# Side-chain substitutions in a nanobody directed at a nitroreductase domain-containing protein

An aspartate projects from a helix of the target, a nitroreductase domain-containing protein from the Rhizobium/Agrobacterium group, between hydrophobic neighbours and close to a polar loop. The binder is a nanobody, numbered sequentially along its chain. All structures are computer models, and every effect on binding is predicted from them rather than measured.

Target sequence: MLKSVVSAGALHPTKCVIIGQRHSPIAYNDTCDEFLSVRVRDIASIDAFLAICHSVLPEADGDWLALIVDIRDLSTVYSNCASLLWRDAGAIIQAMALVAESHNMAFCPLGILGQEIVSALLPNTHYYVPVGVAALGLEKR

Starting nanobody: QVQLVESGGGLVQAGGSLRLSCAASGSISSIPRRGWYRQAPGKQRELVAAIYADGGADYADSVKGRFTLSRDNAKNTVYLQMNSLKPEDTAVYYCNVGYPGRYWGQGTQVTVSS

Computed backbone of the complex, before any changes:
């Protein structure tokens, strides 16, 4: 079920990372349709991310999904680059929400972007734009 | 409400070892991520190590290779094995359960003398 939700939103420039309490951070690799472990570069930034997520949803007990765009992968580098990013992020979140509903998974987009995950996992943070975070429920419904 | 009790702190010579324990009790219904933090005098509290429900762990660079975090789910307890201790490791050590900053123990003092 988790893989179906994530793969429904796999658009080329947008990366999906899962952060939770059960395992170290993992990223979806759409080339091989698998999750891969991600090296944590800054453990304190993981803490900051989790703290912010739980301040927004104190009752959540599942995982957190973070969406990140590598701006080097966009076909255009114009003033409209930000509007394309956000339009695509919205479409991805909606696709994930529809698949989560079909599997009776809780899926709740948050009003945060997730900069802390970029800081925690990625070496050259200025190439990456955090574009959204969602809560994922585990087998609860 | 969750209660956390740290133990195992003390005074030790540089190069020595200590094992910290953090027992959790109360209304904890799952085995969430657990963390150890430390705060030296005049410094901010920093995350030292975190262990996930599946037993995987992440470490701060300053302790990697010297500290090992493990858990005993039946006793709801995590352990921090601290080897090759340095004077820079002197701090009050705190454990936490679940989200950072949500549940904290009282702390246990670790002092490493040269």

That aspartate, target Asp47, initially forms a salt bridge with binder Arg33 in CDR1 and a hydrogen bond with framework Tyr37. The binder's CDR2 runs along the target's Gln21–Ser24 loop, while CDR3 reaches target Leu50 and His54. Each trial makes substitutions in the template, the best design so far, and is judged against it.

(1) Asp58→Asn, in CDR2, is expected to enhance affinity. Both side chains rest against target Val40 and Ile43, so the likely benefit is the removal of a charge from a hydrophobic surface. This variant becomes the template.

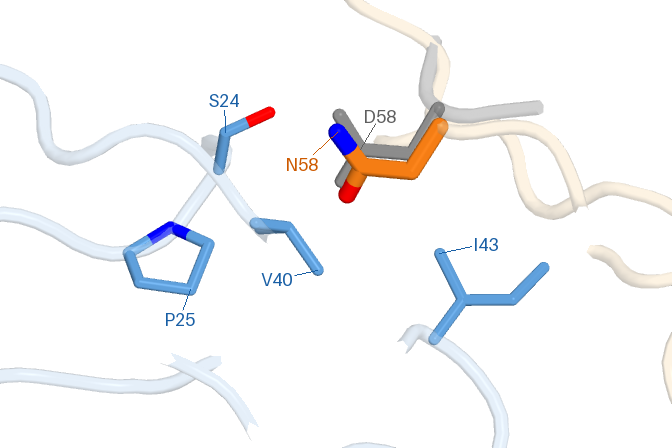
Asp58→Asn near target Val40 and Ile43, with the old side chain gray, the new one orange and target residues blue. In every panel, a dashed line is a polar contact in that particular model; the text follows the consensus of the predictions, so the two can differ.

(2) With Ala53→Trp/Asp54→Asn, predicted affinity falls sharply, and no reliable complex emerges. In the template, these CDR2 residues pair backbone to backbone with target Gln21 and Arg22. An indole may be too bulky for so close an approach, although neither substitution is tested alone.

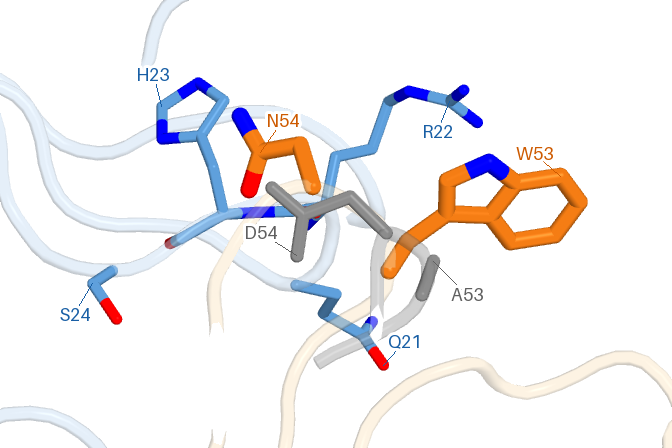
Ala53→Trp/Asp54→Asn overlaid on the template's pose, beside target Gln21 to Ser24.

(3) Tyr52→Asn/Gly98→Asp/Tyr99→Ile underperforms severely in silico, leaving the binding mode uncertain. Binder Tyr52 had covered target Gln21 to Ser24, while Tyr99 in CDR3 lay against target Gln21, Leu50, His54 and Trp64. Both rings are removed as a charge arrives at binder position 98, so the cause cannot be singled out.

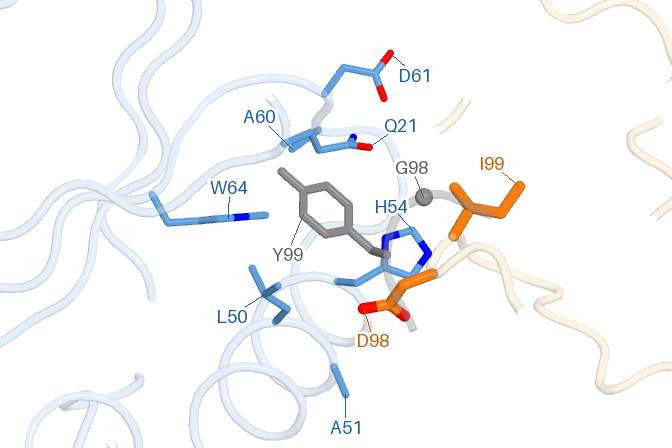
Gly98→Asp and Tyr99→Ile superimposed on the template's pose, near target Gln21, Leu50, His54 and Trp64.

(4) Ile31→Phe/Asp54→Ser/Pro100→Ala is expected to reduce affinity greatly, and the nanobody cannot be placed with confidence. Binder Ile31 had no persistent contact, whereas Pro100 sat against target Asp47 and Leu50. Losing the proline's surface and rigidity is one possible explanation.

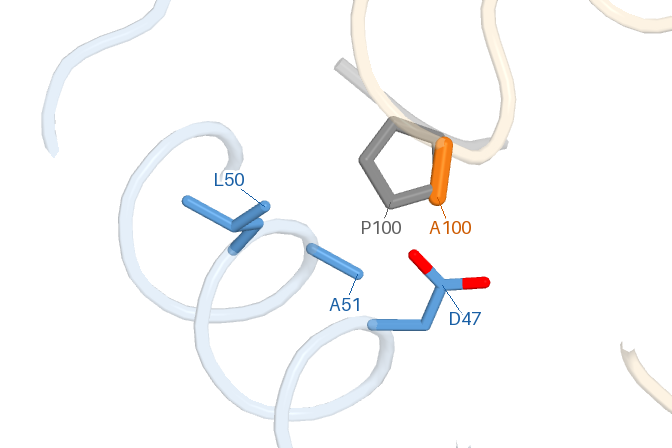
Pro100→Ala with target Asp47, Leu50 and Ala51.

(5) For Tyr52→Ile/Asp54→Lys/Gly98→Gln, predicted affinity drops steeply, with no dependable pose. The binder again loses the ring that spans the target loop, and its new lysine could be repelled by target Arg22. Glutamine also adds bulk where glycine only grazed target Gln21.

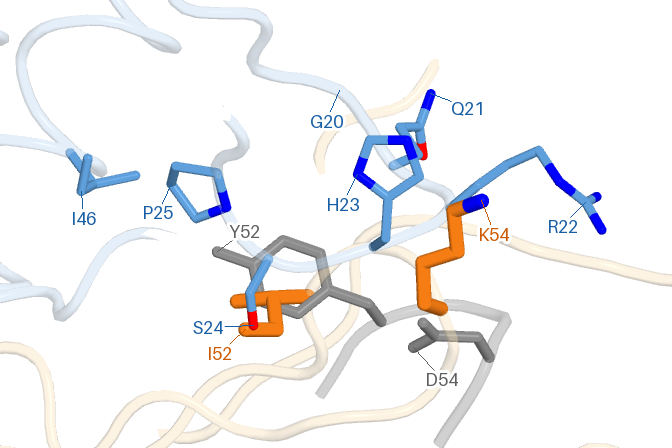
Tyr52→Ile and Asp54→Lys set onto the template's pose, along target Gly20 to Pro25.

(6) Pro32→Trp/Ala53→Gly/Asp54→Ser underperforms in silico. The binder keeps its backbone pairing, Trp32 meets target Gln21, and Ser54 adds hydrogen bonds to target Arg22 and His23. However, binder positions 53 and 54 no longer pack against the loop, and binder Lys64 approaches the like-charged target Arg39. These costs may outweigh the gains.

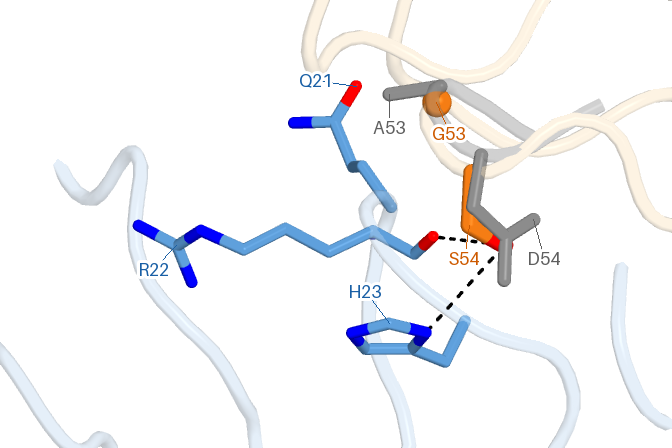
Ala53→Gly and Asp54→Ser beside target Gln21, Arg22 and His23.

(7) Predicted affinity rises with Pro32→Thr/Tyr99→Lys/Gly101→Pro. Binder Lys99 gives up most of the tyrosine's contacts, including hydrogen bonds to target Gly62 and Trp64, but stays against target His54 and forms a salt bridge with target Asp61. Binder Pro100 now meets that histidine too. Thr32 and Pro101 contribute little or no contact, though they may reshape the binder's loops. The credit cannot be divided, and all three enter the template.

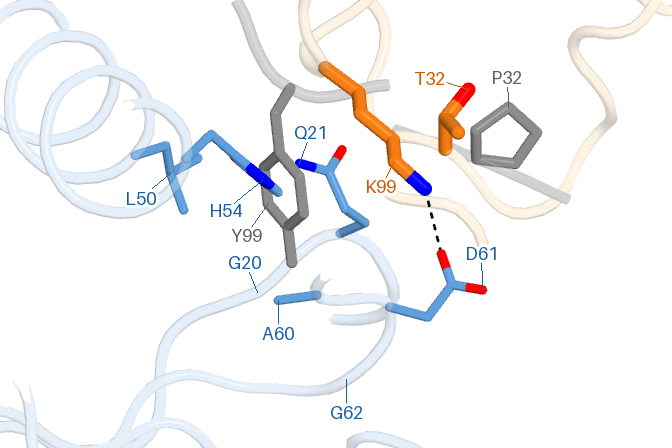
Pro32→Thr and Tyr99→Lys with target Gln21, His54 and Asp61.

(8) Asp54→Ser alone leaves predicted affinity essentially unchanged. Serine keeps the main-chain pairing with target Arg22 and adds a hydrogen bond to its backbone, perhaps offsetting lost packing on target Arg22 and His23. This hints that the accompanying substitutions drove the losses in trials 4 and 6, although the template has since changed. Aspartate is retained.

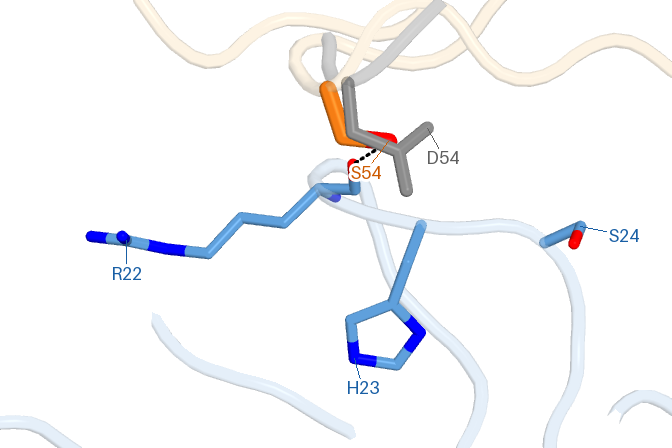
Asp54→Ser next to target Arg22, His23 and Ser24.

(9) Asp54→Glu performs on a par with the template in silico and is not adopted. The longer side chain forms a salt bridge with target Arg22 but leaves target His23, while binder Arg33 gains a backbone pairing with target Gln21. The main-chain bond to target Arg22, shared by aspartate, serine and glutamate, seems to matter more than charge.

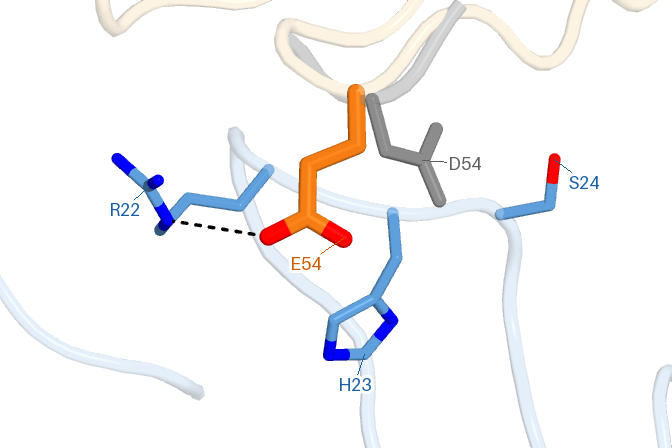
Asp54→Glu next to target Arg22, His23 and Ser24.

(10) Arg33→Asn is expected to reduce affinity drastically, and no credible pose remains. The binder's arginine had bridged loop and helix, lying against target Gln21 and Leu50 while pairing with target Asp47. Asparagine probably lacks both the reach and the charge for this role.

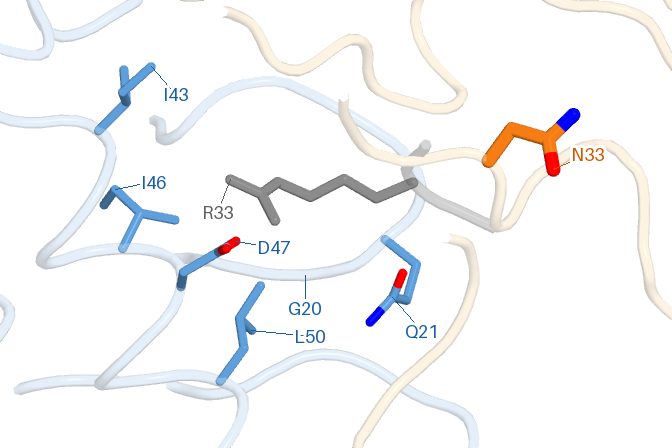
Arg33→Asn overlaid on the template's pose, near target Gln21, Asp47 and Leu50.

(11) Tyr52→Gly/Ala53→Leu/Asp54→Leu underperforms by a wide margin in silico, without a well-defined complex. The binder loses its aromatic cover over target Arg22 to Ser24, and two leucines face a polar loop. Either feature could disturb the backbone pairing.

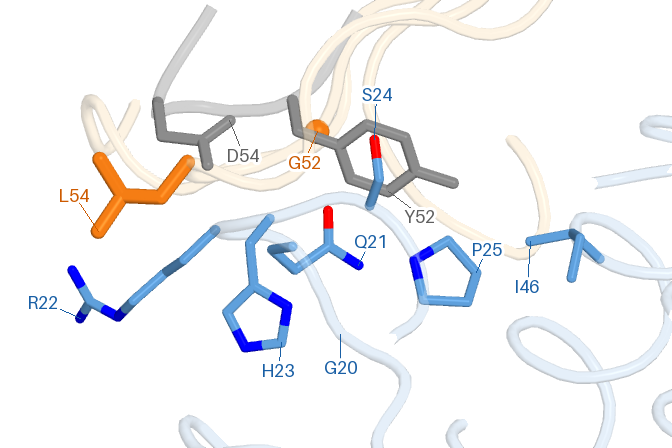
Tyr52→Gly and Asp54→Leu superimposed on the template's pose, along target Gly20 to Pro25.

(12) Predicted affinity falls heavily with Ile31→Asn/Asn58→Glu/Pro100→Tyr, and the pose becomes unreliable. Glutamate restores a negative charge beside target Val40 and Ile43, while tyrosine replaces the compact proline against target His54. Both are plausible liabilities, but neither is separated from the change at the binder's peripheral Ile31.

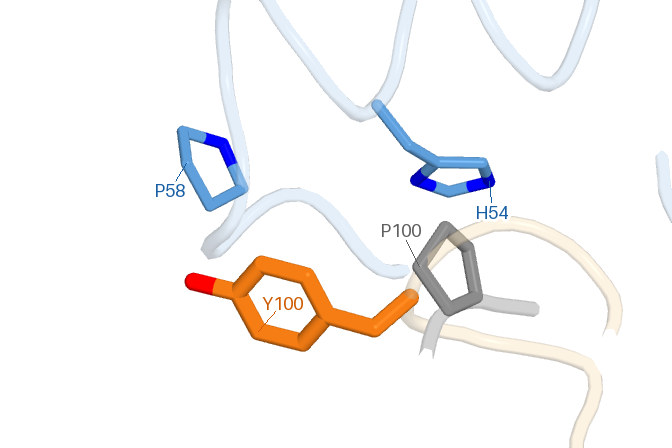
Pro100→Tyr with target His54 and Pro58.

(13) Arg33→His also underperforms markedly in silico, yielding no trustworthy placement. Histidine is shorter than arginine and mostly uncharged at neutral pH. As with asparagine, loss of the salt bridge to target Asp47 is a likely cause.

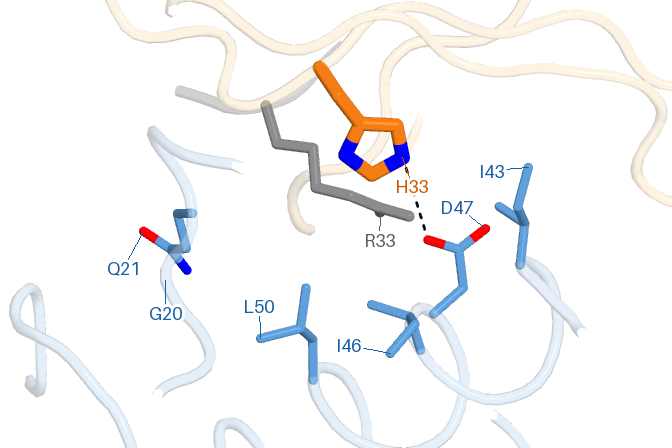
Arg33→His set onto the template's pose, near target Gln21, Asp47 and Leu50.

(14) Tyr59→Ile/Gly98→Ser is expected to reduce affinity. Binder position 59 only brushes target Ile43 in either form, and Ser98 adds faint contacts with target Asp47 and Leu50 to the existing one with Gln21. These small differences do not explain the loss.

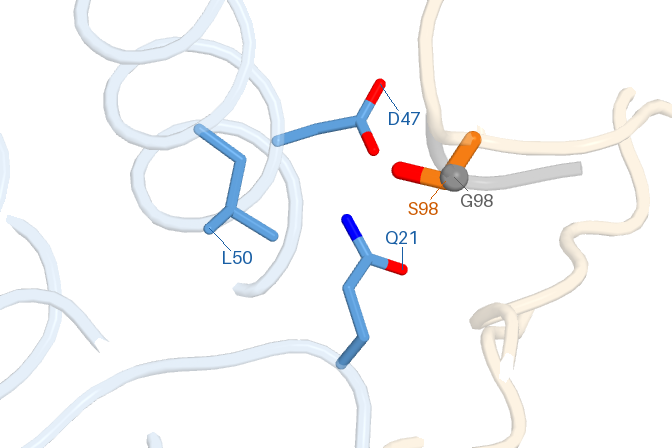
Gly98→Ser with target Gln21, Asp47 and Leu50.

(15) With Tyr52→Gln alone, predicted affinity plunges and the binding mode is unresolved. A flexible amide apparently cannot replace the broad ring lying over target Arg22, His23 and Ser24. Loss of that ring could also account for trials 3, 5 and 11.

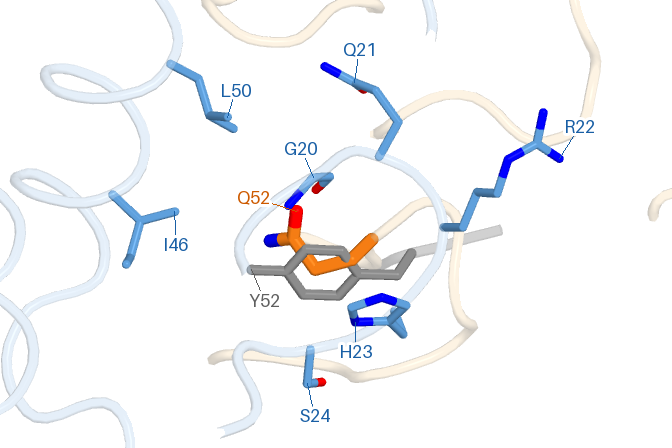
Tyr52→Gln overlaid on the template's pose, beside target Gly20 to Ser24.

(16) Ala53→Val/Gly56→Ser outperforms the template in silico. Binder Val53 keeps the backbone bond to target Gln21 and now packs against that residue as well as Arg22. Binder Ser56 turns a glancing contact with target Ser24 into a hydrogen bond to its backbone. Either or both may help secure CDR2, and both are kept.

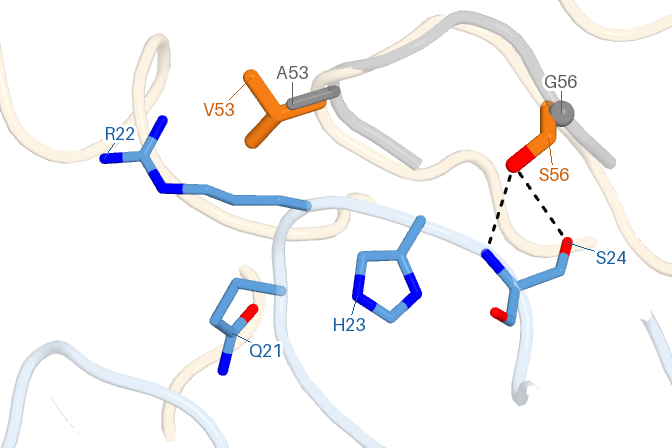
Ala53→Val/Gly56→Ser along target Gln21 to Ser24.

The best design overall therefore carries Pro32→Thr/Ala53→Val/Gly56→Ser/Asp58→Asn/Tyr99→Lys/Gly101→Pro. Its interface is modelled with confidence, and it far outperforms the starting nanobody in silico.

Final nanobody: QVQLVESGGGLVQAGGSLRLSCAASGSISSITRRGWYRQAPGKQRELVAAIYVDGSANYADSVKGRFTLSRDNAKNTVYLQMNSLKPEDTAVYYCNVGKPPRYWGQGTQVTVSS

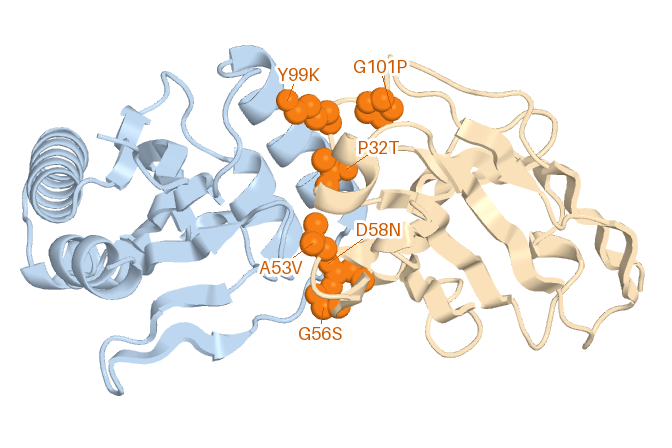
The final complex, with the target pale blue, the binder pale orange and side chains that differ from the start as orange spheres.

Against this target, the predictions favor two anchors on the binder: a long, positive Arg33 paired with target Asp47, and an aromatic Tyr52 across the Gln21–Ser24 loop. Framework Tyr37 and Leu47, never varied, add contacts with the target helix. Binder positions 53 and 54 should preserve the backbone pairing, with a modest hydrophobic side chain such as valine at 53 and aspartate, serine or glutamate at 54. Serine at binder position 56 can hydrogen-bond to the loop, and a neutral amide at 58 suits target Val40 and Ile43.

In CDR3, Pro100 lies against target His54. Lys99 belongs to a favorable combination, but its salt bridge is not among the final model's main contacts. The predictions argue most clearly against replacing either anchor with a shorter or non-aromatic polar residue, respectively, and against a negative charge at binder position 58. Bulky residues at binder position 53 and replacements of Gly98 or Pro100 also warrant caution, though they were tested only in combination.